Biochemist: How does a small protein grip a surface that mixes exposed hydrophobic side chains with arginines in one region and aspartates in another? That is the problem posed by this site on a RelE/ParE family toxin from a type II toxin-antitoxin system.

The target is: MTSVRWTHSARRDYRNVLEWLNDRNPTAATRTADRIDDRLALLARMPQMGRSGRVEGTRELVISRTRYLVVYRFEETTDQILIVRLLHGAQRWPPG

The starting 63-residue minibinder is: NEEEEENAEEFARLMARFYFIRYAKRMGGMSKEEILEKFRSQASLYGDDAAKIEKYLKELLNQ

Backbone model:
């Protein structure tokens, strides 16, 4: 199974999303965490399932039934996925 | 660095909390050992963070 790693920014993104939701609606936060983790488990089995990303060398995976998008890289030589960002659909990407 | 370590700690605590809610509270009927085994079967999703997440999950399960 392909291993998954998280950038500093991606950890911060995921934490920010879940903390914001949990402060307002803990049930939605739990459901969103479930949906993100379920999609990432599928991604780990099919690392190339995401579409070609807007940033060269990245791919993008829509988290179904949410407005969130995972930006990631797949390193075939090490069999690793690197999660670069977790974005809400309204966020600009790439920056600037 | 210190900021990166804090970020990793905060991430691990949060993931452990949501994993605990999912399997200890929402599903019910699972023992502590079953929940930990379930987490370990999925630990690759968290990479280098997996050990910290398990540590905090154990703490939550022992409350």
């Amino acid at each position: 199974m392909t291993s998954v790693r998280w950038t500093h920014s991606a950890r911060r993104d995921y934490r920010n999303v879940l903390e914001w939701l949990n402060d307002r609606n803990p049930t939605a936060a739990t459901r969103t965490a479930d949906r993100i983790d379920d999609r990432l488990a599928l991604l780990a089995r099919m690392p190339q399932m995401g579409r070609s990303g807007r940033v060269e060398g990245t791919r993008e995976l829509v988290i179904s039934r949410t407005r969130y998008l995972v930006v990631y890289r797949f390193e075939e030589t090490t069999d690793q996925i690197l999660i670069v960002r977790l974005l809400h659909g309204a966020q600009r990407w790439p920056p600037g | 660095n210190e900021e990166e370590e804090e970020n990793a700690e905060e991430f691990a605590r949060l993931m452990a909390r949501f994993y605990f809610i999912r399997y200890a509270k929402r599903m019910g009927g699972m023992s502590k050992e079953e929940i930990l085994e379930k987490f370990r079967s999925q630990a690759s999703l968290y990479g280098d963070d997996a050990a910290k997440i398990e540590k905090y999950l154990k703490e939550l399960l022992n409350q």

Structural biologist: All the structures and binding effects here are computed rather than measured, so they may be mistaken. Each variant mutates the incumbent, meaning the best binder so far.

Biochemist: Binder Y46 hydrogen-bonds to target D37, I21 grazes target T30, and Y19 has no steady partner. Is Y19L with I21E and Y46F an upgrade?

Structural biologist: No, a predicted downgrade. L19 and E21 make no lasting contact, and F46 only brushes target V4, W6 and D37. Losing the hydroxyl's bond to D37 is a plausible cause, though the three mutations aren't separated.

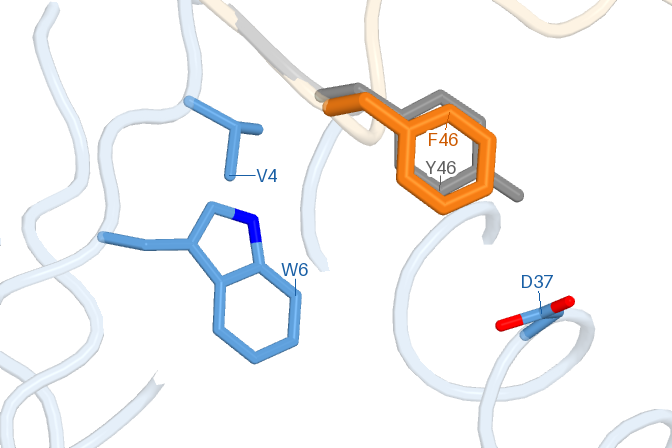
Y46F near target V4, W6 and D37, with the old side chain gray, the new one orange and target residues blue. These views use one predicted model apiece and draw its polar contacts as dashes; the discussion ignores those that don't recur across predictions.

Biochemist: Binder F18 rests on target L18, N22, A29, T30 and A33; R22 pairs with target D34 and D38; L45 touches target A41. Could F18I, R22Q and L45A together weaken the interaction?

Structural biologist: Yes, they likely weaken it. I18 keeps only target L18, Q22 lies against target T30, and A45 meets target L40 while retaining its backbone bond to target W6. Reduced packing and lost salt bridges may both contribute.

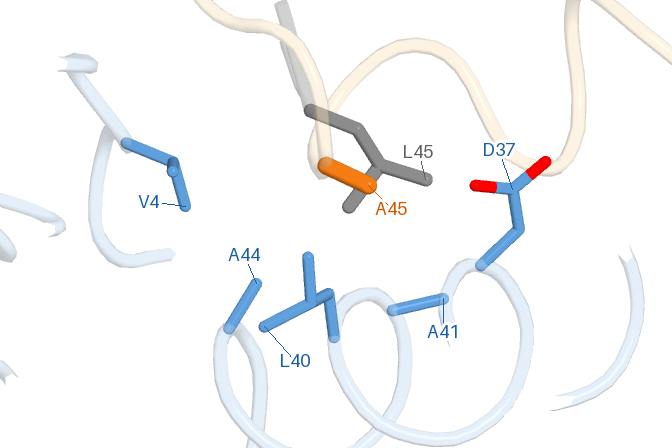
L45A among target V4, D37, L40, A41 and A44.

Biochemist: Early in the binder's first helix, E4 just reaches target H8. Is binding lower or higher after E4Y?

Structural biologist: Lower, as modelled. The tyrosine settles against that histidine, but binder S44 loses its backbone bond to target V4. The added ring contact apparently doesn't make up for what is lost.

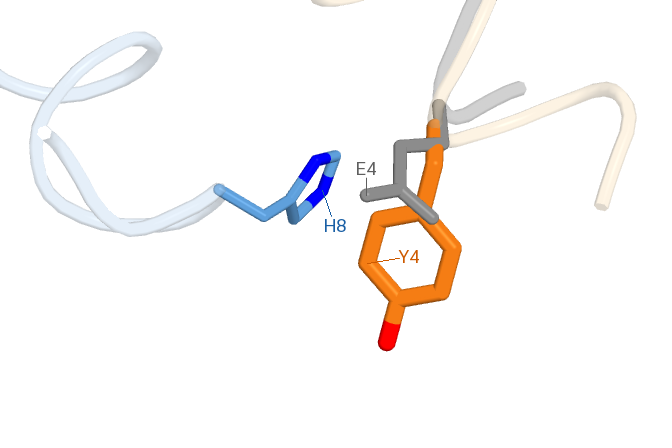
E4Y beside target H8.

Biochemist: R22N, L45F and Y46I replace the residues contacting target D34 and D38, W6 and A41, and D37, respectively. Is that variant worth synthesizing for tighter binding?

Structural biologist: No, it is predicted to bind far worse. No reliable bound arrangement emerges, so there are no new contacts to interpret and no single mutation to blame.

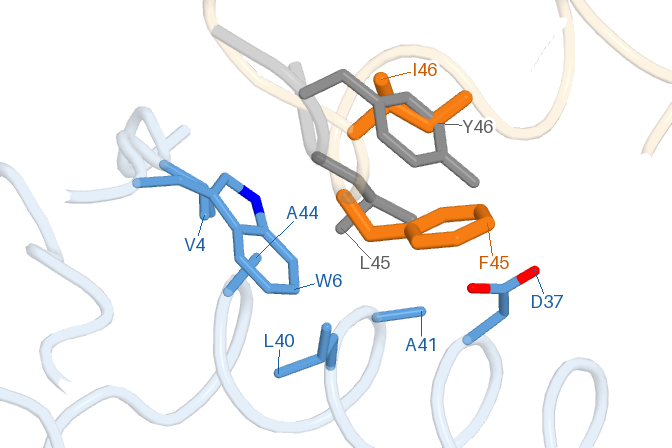
L45F and Y46I with target V4, W6, D37, L40 and A41.

Biochemist: Is R22Q alone bad news, given that binder arginine's salt bridges to target D34 and D38?

Structural biologist: Yes, the prediction is bad news. Q22 touches target T30 and hydrogen-bonds to target D34, while binder N7 and S44 lose hydrogen bonds. A neutral amide is probably a poor substitute for a cation beside these aspartates.

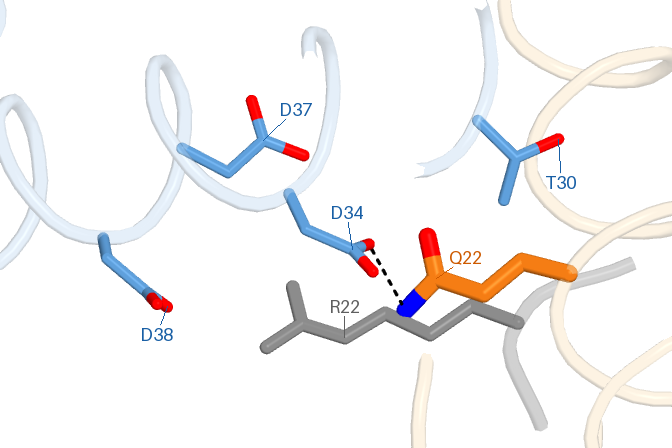
R22Q with target T30, D34, D37 and D38.

Biochemist: In the binder's third helix, D49 forms a salt bridge with target R11. Does D49S lose or gain affinity?

Structural biologist: It loses predicted affinity. Serine hardly reaches that arginine and cannot balance its charge, which may explain the loss, although contacts also shift elsewhere.

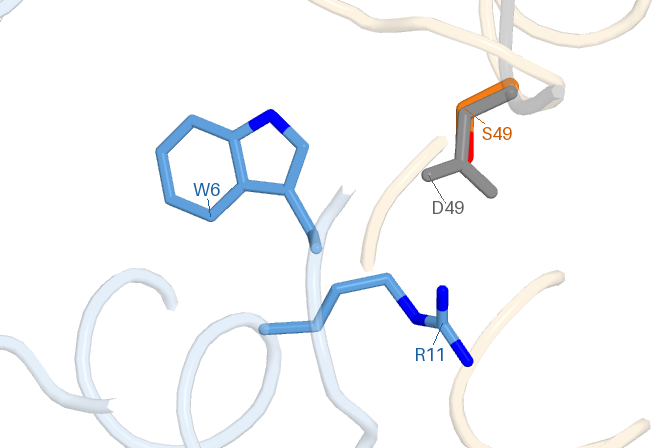
D49S near target W6 and R11.

Biochemist: Binder L14 lies against target R15, L18 and E19, and loop residue D48 pairs with target R5. Is L14F with D48G an upgrade?

Structural biologist: No, more of a sidegrade in the predictions, so the starting design stays. F14 keeps the same neighbours, and G48 lets go of the target. Either both changes are tolerated or their effects cancel.

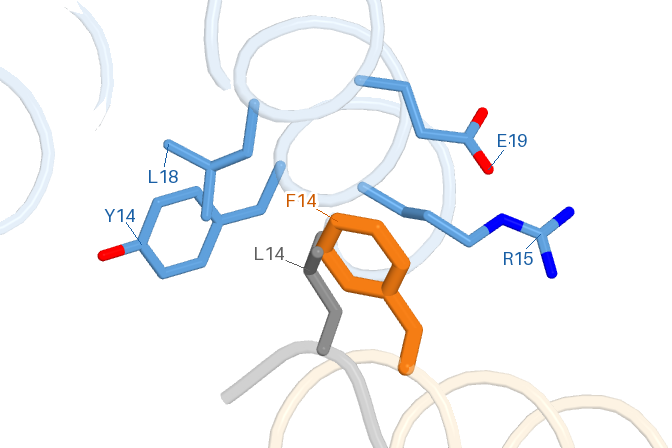
L14F among target Y14, R15, L18 and E19.

Biochemist: Binder E10 and D48 pair with target R15 and R5, and F18 covers the patch around target L18. Could E10T, F18W and D48K weaken the interaction?

Structural biologist: Yes, they are expected to. T10 touches target R15 without a salt bridge, W18 misses target A33, and K48 brings positive charge close to target R5. The charge changes could be responsible, but so could the larger ring.

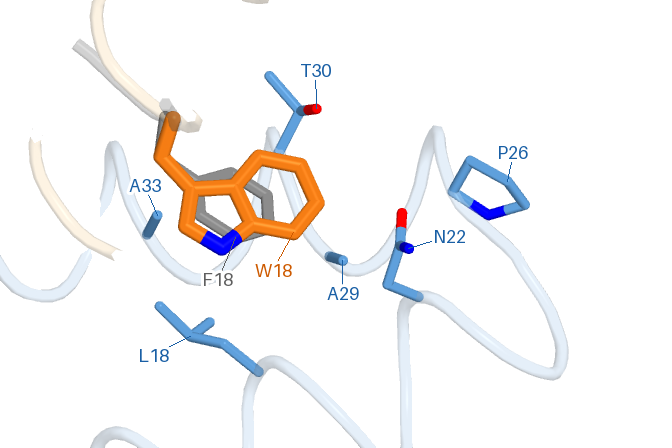
F18W with target L18, N22, A29, T30 and A33.

Biochemist: Binder E3 has no stable contact with the target. Is binding lower or higher after E3M?

Structural biologist: Computed binding is lower. Methionine finds no partner either, while the bridge from binder R22 to target D38 and the bond from binder S44 to target V4 disappear. Nothing local explains this.

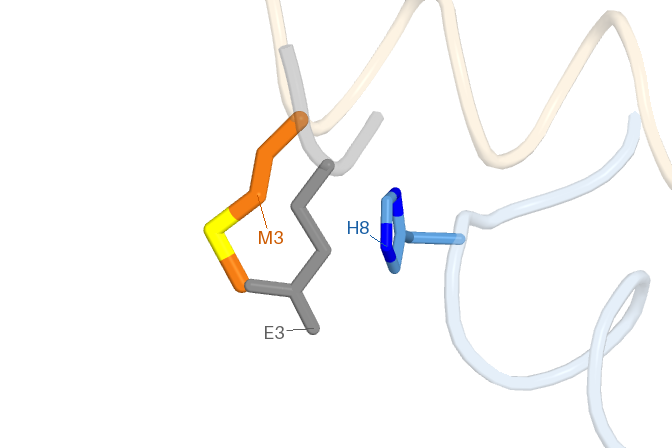
E3M with target H8.

Biochemist: Y46H changes the second-helix tyrosine that hydrogen-bonds to target D37. Is it worth synthesizing?

Structural biologist: No, it is modelled as binding worse. Histidine makes only glancing contact with target D37, although binder Y19 and R22 now engage that aspartate. The shorter side chain probably cannot place a donor where tyrosine does.

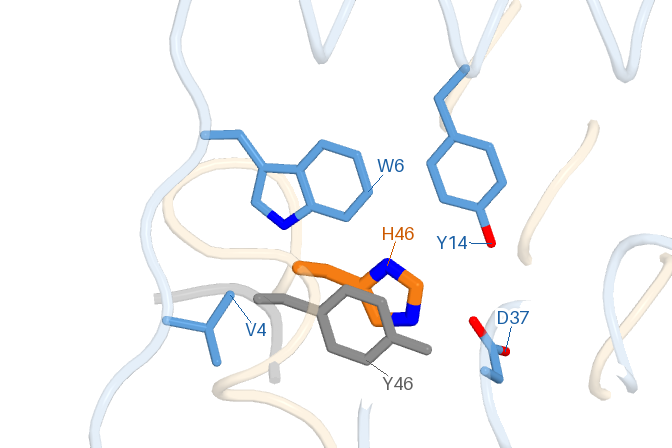
Y46H near target V4, W6, Y14 and D37.

Biochemist: Take E10D, I21L and D48F, where the old residues pair with target R15, graze target T30 and pair with target R5. Is that bad news?

Structural biologist: Yes, bad news for predicted binding. D10 scarcely reaches target R15, L21 has no steady partner, and F48 leans on target R5. Two salt bridges go at the mutated positions, but their individual costs are unresolved.

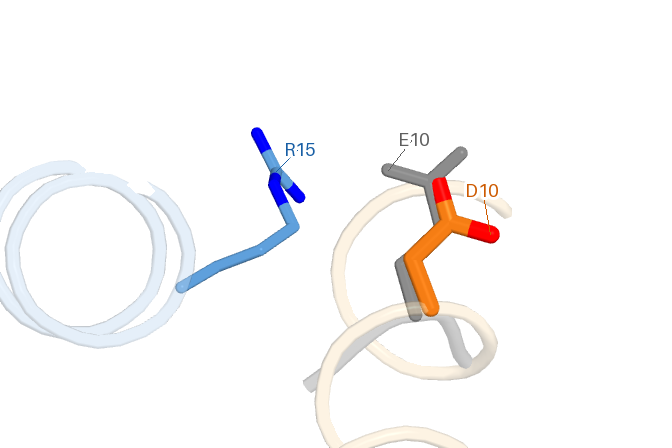
E10D beside target R15.

Biochemist: Binder A8 lightly touches target R11, and Q42, in the second helix, has no regular partner. Does A8K with Q42K lose or gain affinity?

Structural biologist: It gains a great deal of predicted affinity and becomes the incumbent. K42 bridges to target D37 and D38, and K8 lies along target R11 despite their like charges. Binder E4 now pairs with that arginine, while binder Y19 and R22 engage target D37. Better matching of the acidic patch is an appealing explanation, but neither lysine is tested alone.

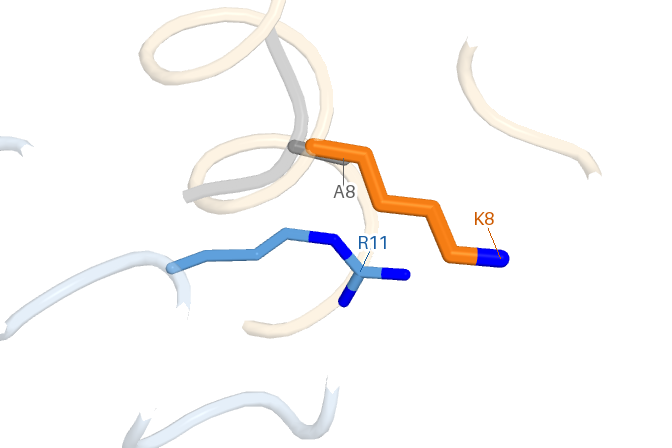
A8K beside target R11.

Biochemist: Binder K8 now rests on target R11, while L45 touches target A41 and bonds through its backbone to target W6. Is K8E with L45E an upgrade?

Structural biologist: No, a large predicted downgrade. E8 gains a salt bridge to target R11, and E45 keeps the leucine's contacts but puts negative charge near target D37. I suspect that repulsion in a partly nonpolar setting, though K8E may contribute, since binder E4 loses its bridge to target R11.

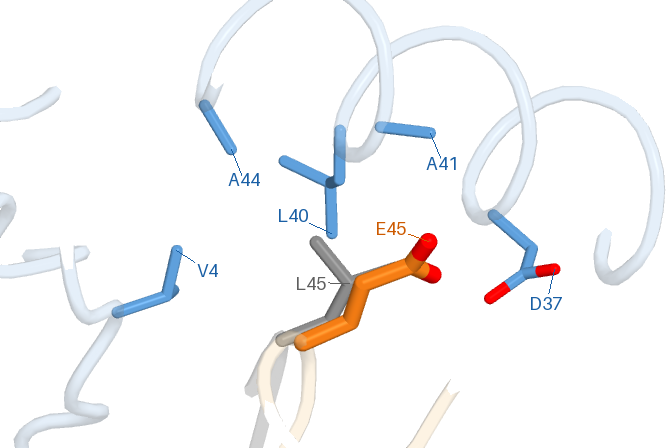
L45E among target V4, D37, L40, A41 and A44.

Biochemist: Binder Y46 still hydrogen-bonds to target D37. Could Y46F by itself weaken the interaction?

Structural biologist: Yes, severely, according to the prediction. Phenylalanine only skims target V4, W6 and D37, and binder E4 and N7 lose polar contacts too. Since only the hydroxyl is removed, this is good evidence that its hydrogen bond anchors the interface.

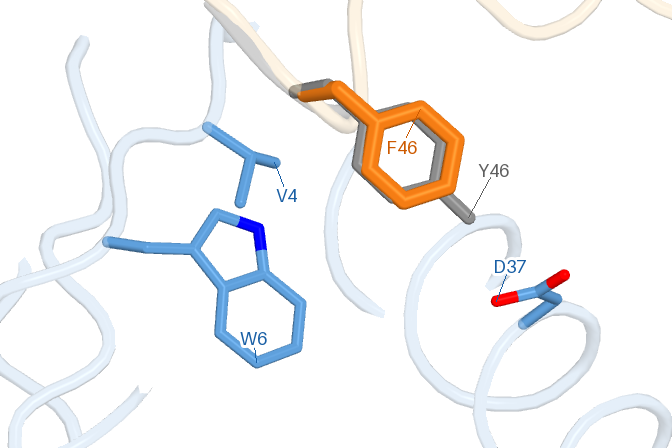
Y46F with target V4, W6 and D37.

Biochemist: Binder L14 now sits against target R15 and L18. Is binding lower or higher after L14V?

Structural biologist: Neither; it is computed to be essentially the same, and leucine stays. Valine contacts target R15 and E19, while binder M15 picks up target L18, perhaps compensating for the smaller side chain.

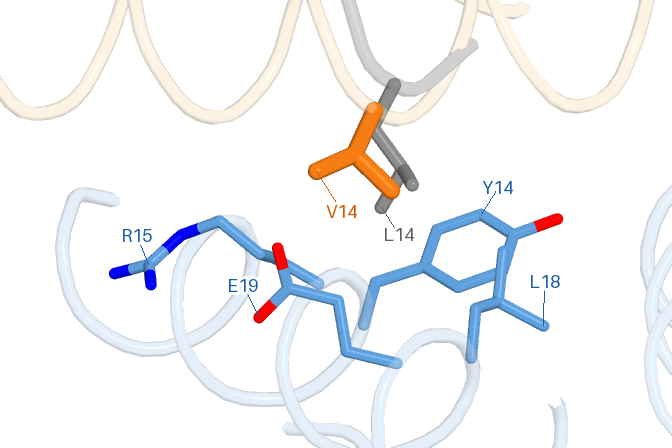
L14V among target Y14, R15, L18 and E19.

Biochemist: The incumbent's F18 covers target L18, A29, T30 and A33. Is F18Q worth synthesizing for tighter binding?

Structural biologist: Yes, likely worth it: predicted binding improves, making this the incumbent. Glutamine keeps contact with target L18 and adds a hydrogen bond to target N22. That polar match may be worth more than the ring's broader coverage.

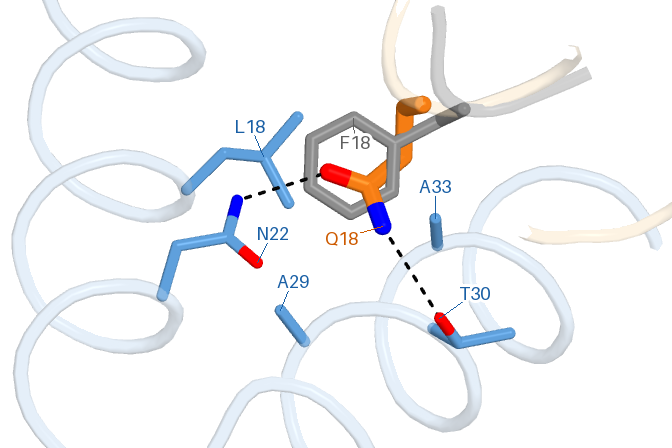
F18Q with target L18, N22, A29, T30 and A33.

Biochemist: Binder N7 hydrogen-bonds to the backbone of target H8 and nestles against target H8 and R11. Is N7Y bad news?

Structural biologist: Yes, very bad news for modelled binding. Tyrosine still touches the histidine but loses the backbone bond and the arginine contact. A compact amide seems to fit where a long aromatic side chain cannot do the same job.

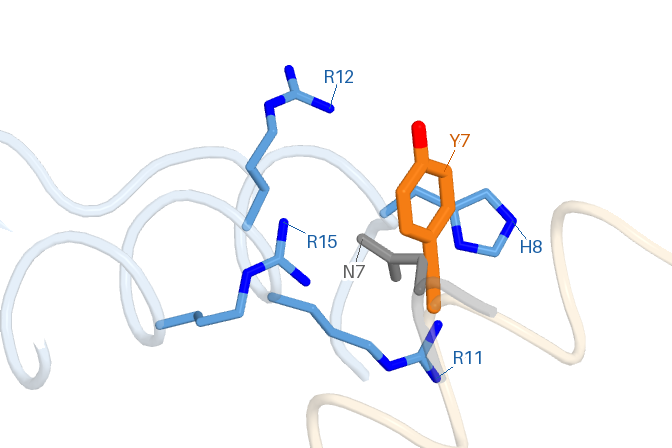
N7Y near target H8, R11, R12 and R15.

Biochemist: Binder R26 pairs with target D34, and binder D49 with target R11. Does R26E with D49E lose or gain affinity against the incumbent?

Structural biologist: Neither gain nor loss is predicted, so neither mutation is kept. E26 hydrogen-bonds to target T30, E49 hardly touches target R11, and binder D48 regains its bridge to target R5. The new contacts may offset the lost ones.

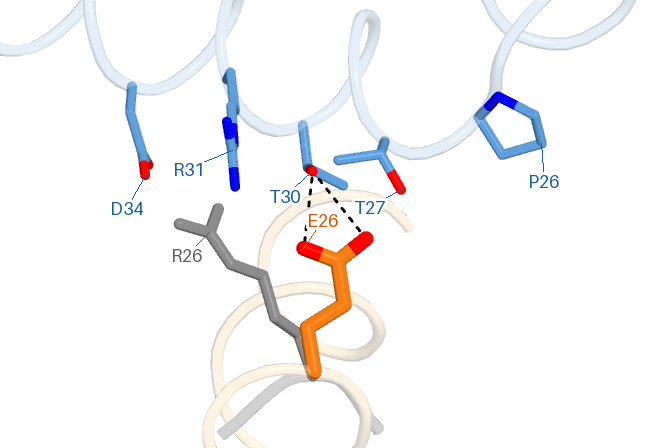
R26E with target P26, T27, T30, R31 and D34.

Biochemist: Binder E10 pairs with target R15, L14 touches target R15 and L18, and R26 pairs with target D34. Is E10R with L14V and R26Q an upgrade?

Structural biologist: Yes, a predicted upgrade, and all three are kept. R10 lies against target R15 despite the like charge, V14 keeps both neighbours, and Q26 hydrogen-bonds to target T30. Binder D48 also pairs with target R5. L14V alone looks neutral in an earlier incumbent, which hints at the other mutations without isolating either.

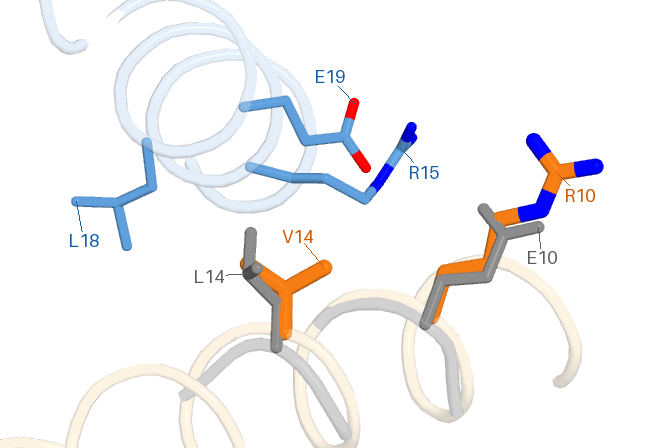
L14V and E10R with target R15, L18 and E19.

Biochemist: Which design is best overall?

Structural biologist: That one, carrying A8K, E10R, L14V, F18Q, R26Q and Q42K. It is predicted to bind far better than the start, with a confidently modelled interface.

Its sequence is: NEEEEENKERFARVMARQYFIRYAKQMGGMSKEEILEKFRSKASLYGDDAAKIEKYLKELLNQ

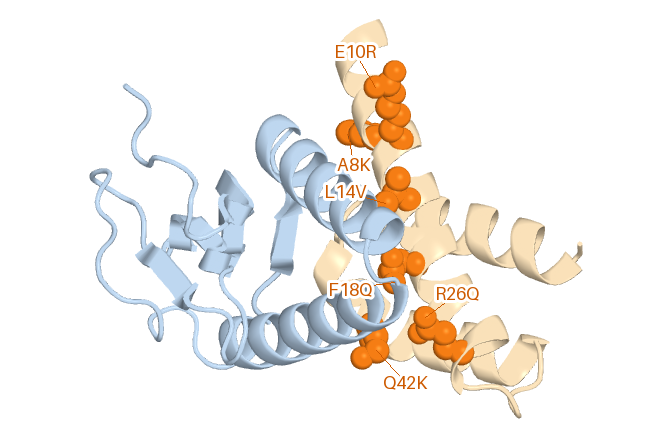
The whole final complex, with the target pale blue, the binder pale orange and side chains that differ from the start as orange spheres.

Biochemist: So what does this target want from a binder?

Structural biologist: The predictions favor hydrogen-bond donors and positive charge facing its aspartates: tyrosine at binder position 46 for target D37, and arginine at 22 for target D34 and its acidic neighbours. Lysines at 8 and 42 help as a pair, although K42 has no steady contact in the final model. They also favor amides at binder positions 7 and 18, bonding to the target's H8 backbone and N22, and aspartate at 49 for target R11.

Nonpolar contact comes from binder F11 and M15 around target Y14, neither tested by mutation, and from binder L45 against target L40 and A41. The backbones of binder L45 and G47 bond to the target strand at W6 and V4. Binder position 14 accepts different hydrophobic sizes, and the salt bridges at 10 and 26 appear dispensable in some combinations.

The predictions argue against removing the hydroxyl at 46, neutralizing 22 or 49, or putting a bulky ring at 7. Less certainly, they discourage an acid at 45, beside target D37.